The binder covered a surface of a thioesterase domain-containing protein from Caenispirillum where an exposed β-strand runs beside a group of helices. The strand offered backbone hydrogen bonds, and the helices presented nonpolar side chains interspersed with charged ones.

Target sequence: MSAITLPEFQKIIEADAPFVPVFGIETVSIGTGEATLRIAQRHDLLRGPNRDRMAEPVLMALADLTLYAVVLSHVGPVALAVTTSMSVDVVDTPGASSVVAHGRTLKAGKRLVVAGVRITAEDDGRPIANCTGTYSIPPARL

Starting minibinder, 84 residues: EPLRFRIRINFPPPPFDDDDFADYIERLAEQILKQFNANGMNIKFNVSPKAIKQFVKEFKKHPRFNPRAVVEVILYLLFLFSRD

Here is the predicted structure of the unmutated complex.
Amino acid sequence: MSAITLPEFQKIIEADAPFVPVFGIETVSIGTGEATLRIAQRHDLLRGPNRDRMAEPVLMALADLTLYAVVLSHVGPVALAVTTSMSVDVVDTPGASSVVAHGRTLKAGKRLVVAGVRITAEDDGRPIANCTGTYSIPPARL
Amino acid sequence: EPLRFRIRINFPPPPFDDDDFADYIERLAEQILKQFNANGMNIKFNVSPKAIKQFVKEFKKHPRFNPRAVVEVILYLLFLFSRD
């Protein structure tokens, strides 16, 4: 069973990062070691002459919050998990499609969580970006 | 398939002091901006240190302030100052 519910996670990100609602990041589901988030397509998030490339900071924010949801699914809403590293590879554009981020635990330890995120176009499932992140978990309350 | 954009970020522990925290955000944003520019994006980051300090003060007033949120602050600033 996940250590955090979707409403709990939503409240946390709204409080922690007041700029995140500007991107319209929406939590779809959270399970143990899994999370799905999305961003509905909006013109103001797009860049490039054809307005088909989602701004990289937006994709990175989606990936980071998806990683965070995965981490909190293990450690709960009161843990102070902090990002120690993040890598992002963007390989395609979403065009007119919304994007979906699929997060999954790669390894969960007592003090460290490694998780991956695949971002895909919602309309056809093609890969848009891939992310790996590492989070440090403070010492457990024993 | 050509890789369009790649970035690798390490996040040193954020400092506790407000002035050091604002310097931390500025330096990390500069590091990330250098990687954006290395990917062929010509992003100009023209936000004053005073404005960054003000963002940090307002951000830390939130009752659930979490140092991990520094990533979101930086990404929002880069979004604002990304140009076509």
């Amino acid at each position: 069973m996940s250590a955090i519910t979707l409403p709990e996670f939503q409240k946390i990100i709204e409080a922690d990062a007041p700029f995140v609602p500007v991107f319209g990041i929406e939590t779809v589901s959270i399970g143990t070691g899994e999370a799905t988030l999305r961003i509905a397509q909006r013109h103001d998030l797009l860049r490039g002459p054809n307005r088909d490339r989602m701004a990289e900071p937006v994709l990175m924010a989606l990936a980071d919050l998806t990683l965070y949801a995965v981490v909190l699914s293990h450690v709960g809403p009161v843990a102070l998990a902090v990002t120690t590293s993040m890598s992002v590879d963007v390989v395609d554009t979403p065009g007119a499609s919304s994007v979906v981020a699929h997060g999954r635990t790669l390894k969960a330890g007592k003090r460290l969580v490694v998780a991956g995120v695949r971002i895909t176009a919602e309309d056809d499932g093609r890969p848009i970006a891939n992310c790996t992140g590492t989070y440090s978990i403070p010492p457990a309350r024993l | 398939e050509p890789l369009r954009f790649r970035i690798r970020i390490n996040f040193p522990p954020p400092p506790f002091d407000d002035d050091d925290f604002a310097d931390y955000i500025e330096r990390l944003a500069e590091q990330i901006l250098k990687q954006f520019n290395a990917n062929g994006m010509n992003i100009k980051f023209n936000v004053s240190p005073k404005a960054i300090k003000q963002f940090v003060k307002e951000f830390k007033k939130h009752p659930r302030f979490n140092p991990r949120a520094v990533v979101e602050v930086i990404l929002y600033l880069l979004f604002l100052f990304s140009r076509d």

Every structure and binding effect described here came from computational prediction of the complex, not from measurement.

In the starting design, the binder's first strand and the loops flanking it paired with the target strand from Thr84 to Val90, while its third helix lay across the target's helices. Each variant was made from the best design so far, called the current lead, and compared with it.

The first replacement, I7V, shortened binder Ile7, a strand residue that touched target Met60 and Val88 and formed a backbone hydrogen bond with the latter. Computed binding was essentially unchanged, and the starting design remained the lead. Valine kept these contacts, probably because it too is nonpolar, β-branched and well suited to a strand.

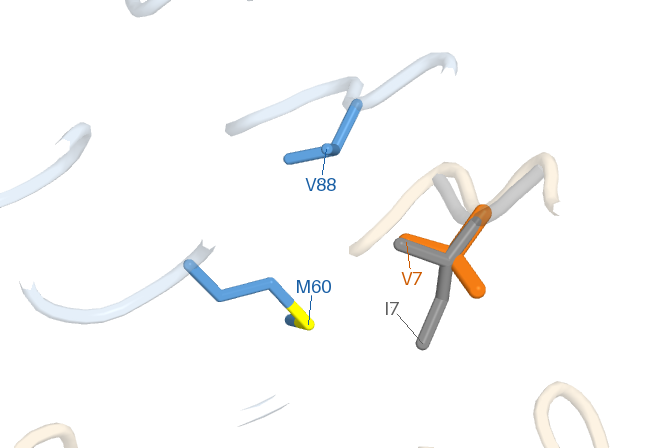
I7V beside target Met60 and Val88, with the old side chain gray, the new one orange and target residues blue. In every panel, a dashed line is a polar contact in that particular model; the discussion ignores those that don't recur across predictions.

R83K altered a loop residue near the binder's C-terminus that had no consistent contact with the target. The variant scored level with the current lead and was set aside. Lysine reached target Arg47, but a meeting of positive side chains presumably offered little.

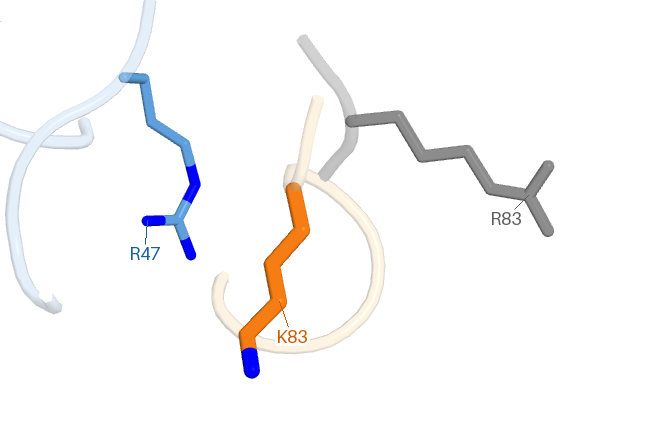
R83K near target Arg47.

R68Q and F79M came together in the binder's third helix. Arg68 had formed a salt bridge with target Asp64 and touched target Tyr68, while Phe79 had nestled among target Phe23, Leu45, Arg47, Ala55 and Val58. The pair was computed to be unfavorable. Glutamine hydrogen-bonded to target Asp64 and Thr83, and methionine kept packing only against target Phe23 and Val58. Either the lost charge or the less completely filled pocket could have been responsible.

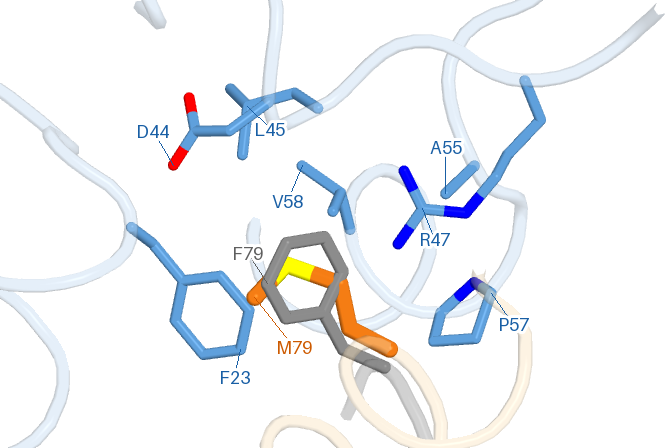
F79M among target Phe23, Leu45, Arg47, Ala55 and Val58.

I9E placed an acid in the binder strand, where Ile9 had made a backbone hydrogen bond with target Met86. Computed binding went down sharply. That bond survived, but binder Ile7, Phe59 and Val71 lost their contacts with target Val88, Pro18 and Asp64, respectively. Such scattered losses suggested that the charge disturbed how the binder packed or sat on the target.

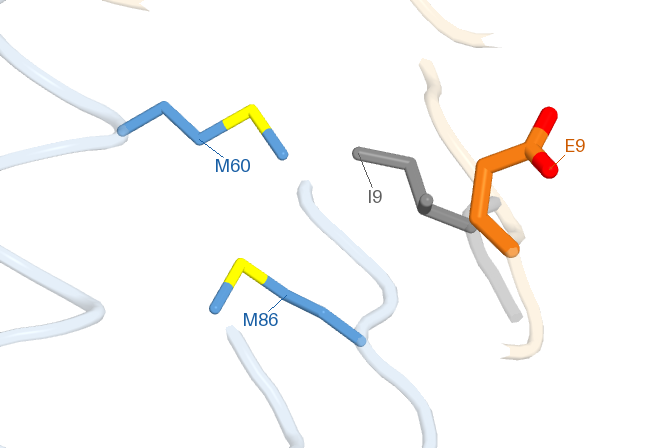
I9E with target Met60 and Met86.

Just before the strand, R4H replaced binder Arg4, which had bonded to the backbone of target Val90 and touched target Val91 and Asp92. The variant was predicted to bind about equally well and was not retained. Histidine preserved these interactions, suggesting that they did not require arginine.

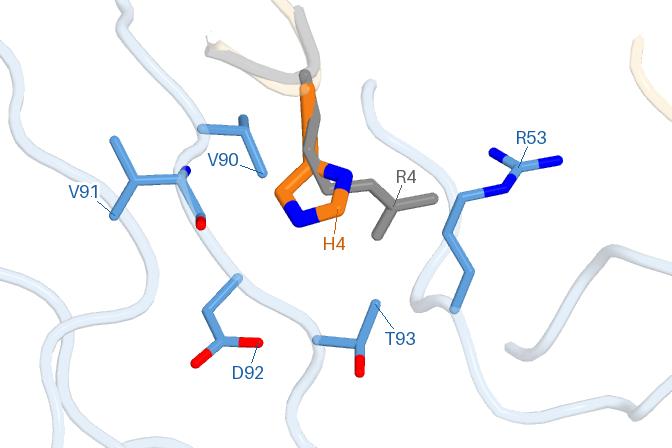
R4H alongside target Val90, Val91 and Asp92.

R8E and A69T changed binder residues at the margins of contact: strand residue Arg8 had grazed target Met86 and Ser87, and third-helix residue Ala69 had just reached target Asp16. The combination was computed to be neutral, leaving the lead in place. Glutamate remained peripheral, while threonine settled against Asp16.

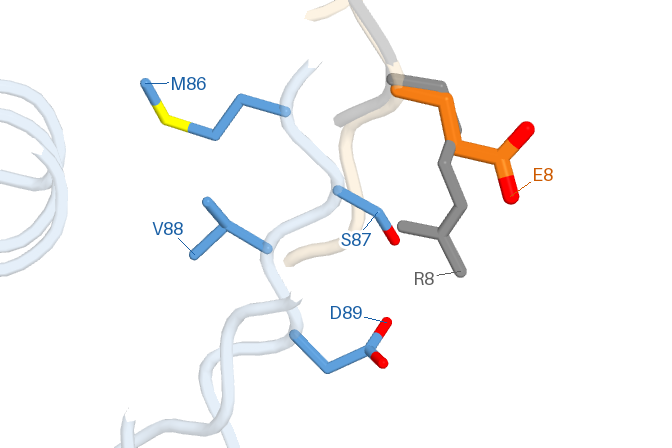
R8E beside the target strand from Met86 to Asp89.

M41I introduced a branched side chain at binder Met41, a loop residue resting against target Glu56. Computed binding held steady, so methionine stayed. Isoleucine made the same contact and added no other.

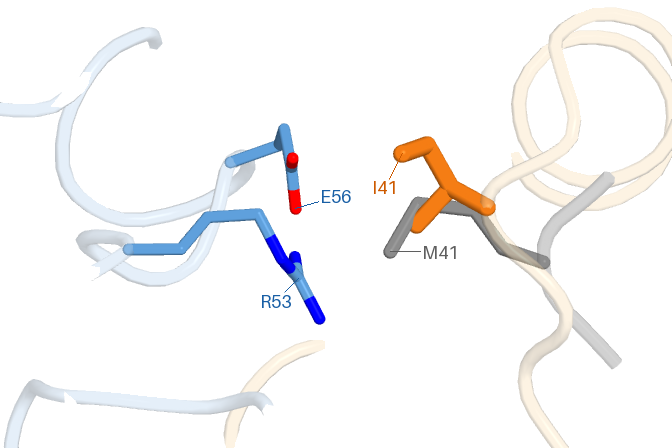
M41I near target Arg53 and Glu56.

R8H was combined with V73Y. Binder Arg8 had only skimmed target Met86 and Ser87, as Val73 in the third helix had skimmed target Phe19. This variant was a better predicted binder and became the current lead. Histidine hydrogen-bonded to Ser87, and tyrosine lay against Phe19. A compact polar group may have suited the serine hydroxyl, and a larger ring the aromatic patch, but neither replacement was tested alone.

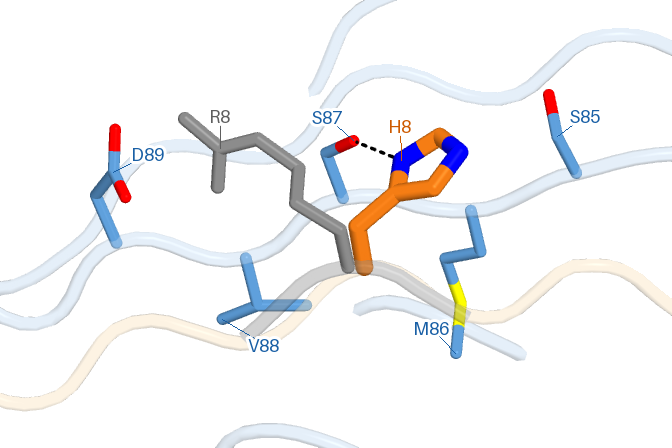
R8H opposite target Ser87 and its strand neighbors.

L3D made the binder's N-terminal loop more acidic at Leu3, which in the new lead only brushed target Val90 and Val91. The variant scored below the current lead. Aspartate was just as loosely engaged, but contacts disappeared elsewhere, including that of binder Phe36 with target Glu56. The local contacts did not explain the decline.

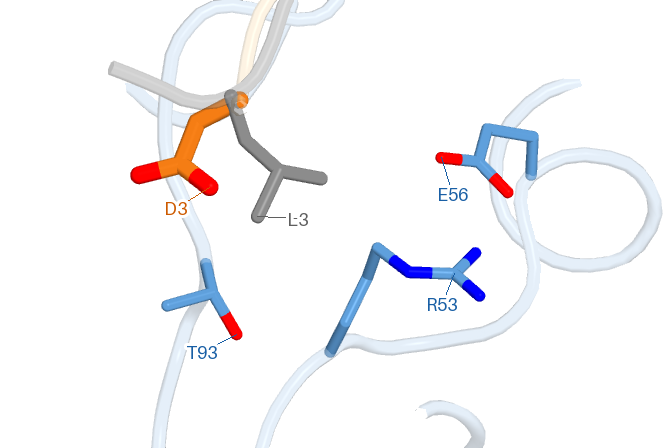
L3D with target Arg53, Glu56 and Thr93.

R4S and F5N put small polar residues at the start of the binder strand. Arg4 had scarcely reached target Val90, whereas Phe5 had pressed against target Glu56, Met60 and Val90. The variant was predicted to bind far worse. Asparagine kept the backbone hydrogen bond to Val90 but none of the ring's packing, and serine stayed marginal. Loss of the ring was the likelier cause, although the pair did not isolate it.

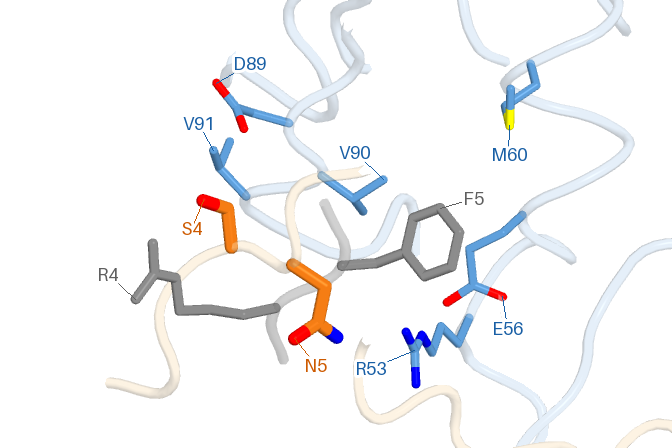
F5N and R4S near target Glu56, Met60 and Val90.

L3F and R64P altered separate binder loops, where Leu3 had lightly touched target Val90 and Val91, and Arg64 had contacted target Ala15. The variant scored about the same as the current lead and was not carried forward. Phenylalanine met target Arg53, while proline made no lasting contact, so a gain and a loss may have canceled.

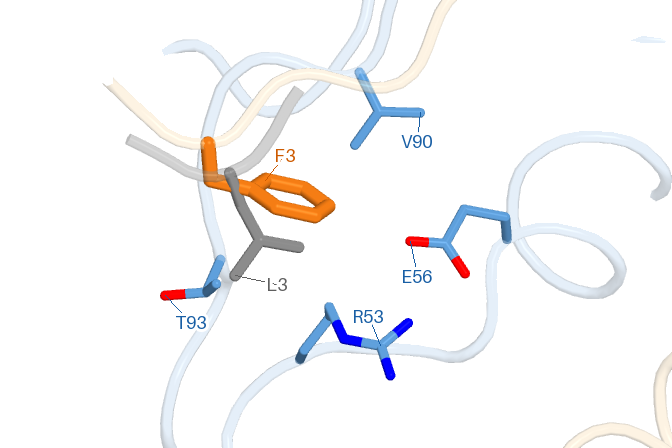
L3F beside target Arg53, Glu56 and Val90.

M41V shortened binder Met41, which in this lead made only glancing contact with target Arg53 and Glu56. Computed binding went up, and the variant, carrying R8H and V73Y as well, became the current lead. Valine itself hardly reached Glu56, so the contacts did not reveal why it helped when isoleucine, in the earlier background, had not.

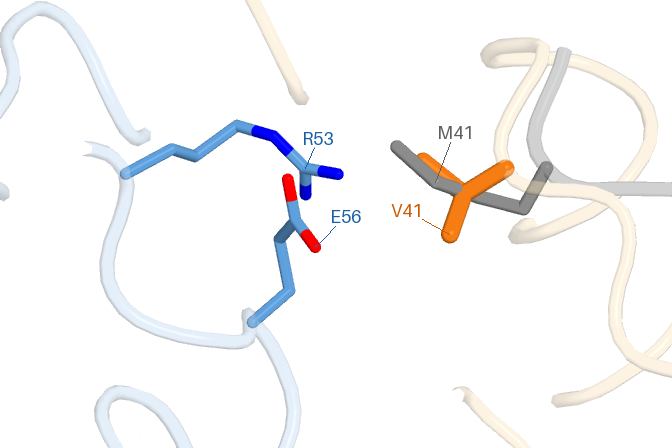
M41V near target Arg53 and Glu56.

N10I made binder Asn10 nonpolar at a strand position on the fringe of target Thr84 and Ser85. The replacement was computed to be neutral and was not kept. Isoleucine engaged these residues no more closely, which probably explained the tolerance.

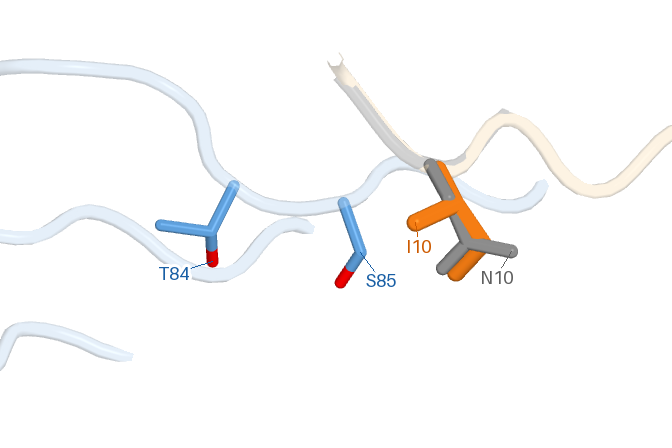
N10I next to target Thr84 and Ser85.

F5L and F65N removed aromatic rings from the binder. Phe5 had contacted target Glu56, Met60 and Val90, while loop residue Phe65 had no regular partner on the target. The result was a poorer predicted binder. Leucine retained Glu56 and Val90 but missed Met60, and binder Ile7 lost its packing against target Val88. A looser strand was a plausible cause, though an effect of F65N could not be excluded.

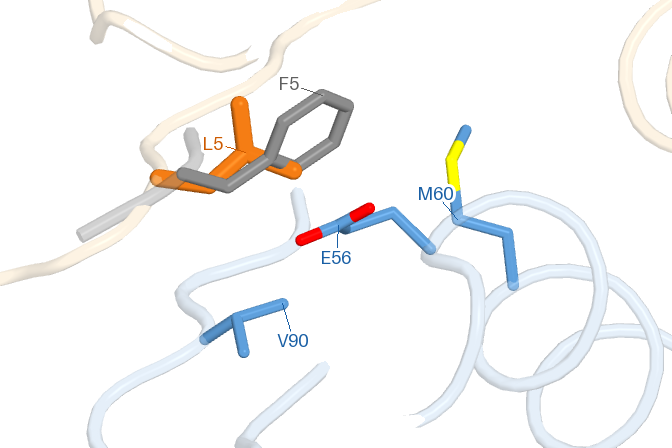
F5L with target Glu56, Met60 and Val90.

R4H was then paired with F5L, changing both binder Arg4, which had grazed target Asp89 through Val91, and the adjacent ring that lay on target Met60. This variant scored below the current lead. Histidine stayed peripheral, and leucine again failed to reach Met60. Since R4H had been neutral in the starting design, suspicion fell on F5L.

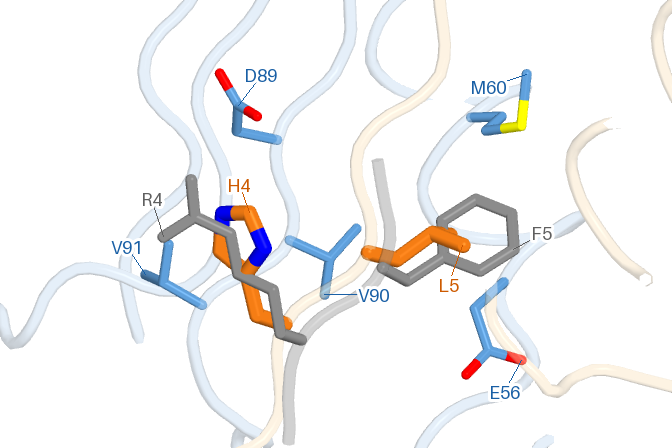
F5L and R4H beside target Glu56, Met60 and Asp89 through Val91.

F5L alone isolated the binder ring that spanned target Glu56, Met60 and Val90. The replacement was computed to be unfavorable. The backbone bond to Val90 persisted, but the Met60 contact vanished, as did the packing of binder Ile7 against target Val88. Nonpolar character was apparently insufficient: the site seemed to need the reach of phenylalanine to bridge the target's strand and helix.

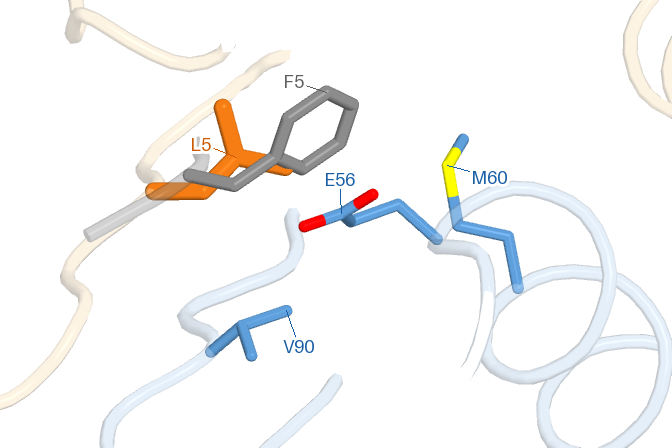
F5L among target Glu56, Met60 and Val90.

A69L enlarged binder Ala69, which in the current lead sat against target Asp16. Computed binding went down. Leucine touched both Asp16 and target Ala17, but binder Leu3 and Pro14 parted from target Arg53 and Val82, respectively. Threonine had been tolerated here alongside R8E, so the bulkier leucine may have exceeded the available room and shifted the binder.

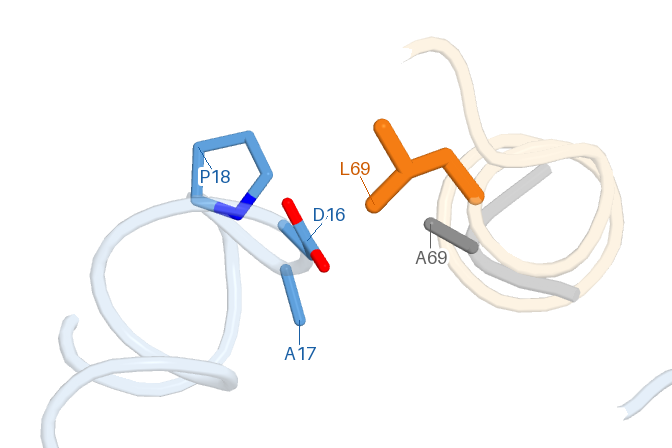
A69L against target Asp16, Ala17 and Pro18.

F5L was also combined with F59V in the binder's second helix. Phe5 had rested on target Glu56, Met60 and Val90, whereas Phe59 had no persistent target contact in this lead. The variant was a far poorer predicted binder. Leucine lost Met60 as before, and valine gained no partner. Because the decline exceeded that of F5L alone, Phe59 may have helped indirectly by supporting the binder's fold.

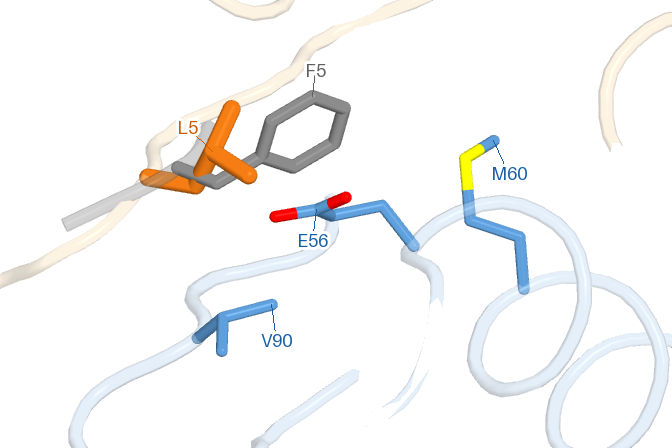
F5L facing target Glu56, Met60 and Val90.

I9K put a positive charge at binder Ile9, whose backbone had paired with target Met86. The variant scored far below the current lead. Lysine formed a salt bridge with target Asp64, but its backbone now bonded to target Thr84. Binder Phe5 likewise moved from target Val90 to Val88, and binder Leu3 took over Val90. The strand had slipped by two residues, a rearrangement that probably cost more than the salt bridge returned.

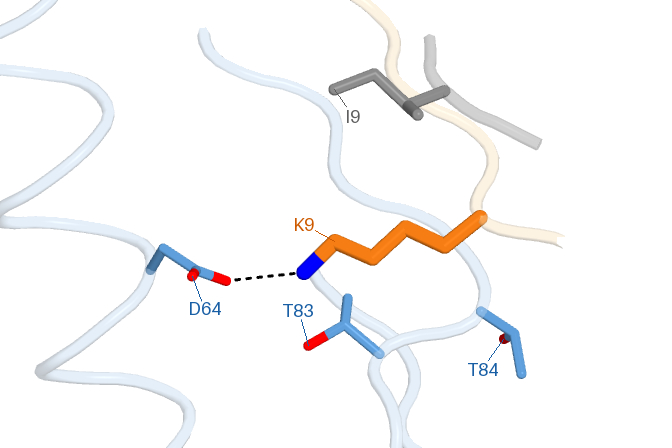
I9K near target Asp64, Thr83 and Thr84, with the old binder superimposed on the new pose.

The best design overall carried R8H, M41V and V73Y. It was predicted to bind far better than the starting design, and its interface was modelled with confidence.

Final sequence: EPLRFRIHINFPPPPFDDDDFADYIERLAEQILKQFNANGVNIKFNVSPKAIKQFVKEFKKHPRFNPRAVVEYILYLLFLFSRD

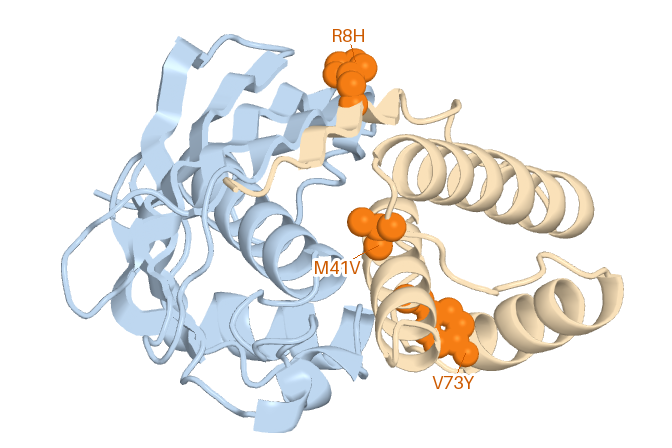
The final complex, with the target pale blue, the binder pale orange and the side chains that differ from the start as orange spheres.

Taken together, the predictions favored a binder that paired with the target's exposed strand and covered the adjoining helices with nonpolar side chains. Binder residues 5, 7, 9 and 11 supplied the backbone pairing, with phenylalanine preferred at 5, isoleucine or valine accepted at 7, and isoleucine preferred to either charge at 9. Binder Phe36, Leu75, Tyr76, Leu78 and Phe79 covered the patch around target Phe23, Pro57 and Met60, while binder Arg68 formed salt bridges with target Asp16 and Asp64. Of this second group, only positions 68 and 79 were varied, and only together.

The predictions also favored valine at binder position 41 and the pairing of His8 with Tyr73, although of these only His8 showed a clear target contact in the final model. They disfavored charge at position 9, a smaller side chain at 5 (especially together with valine at 59), aspartate at 3, leucine at 69, and the joint loss of Arg68 and Phe79.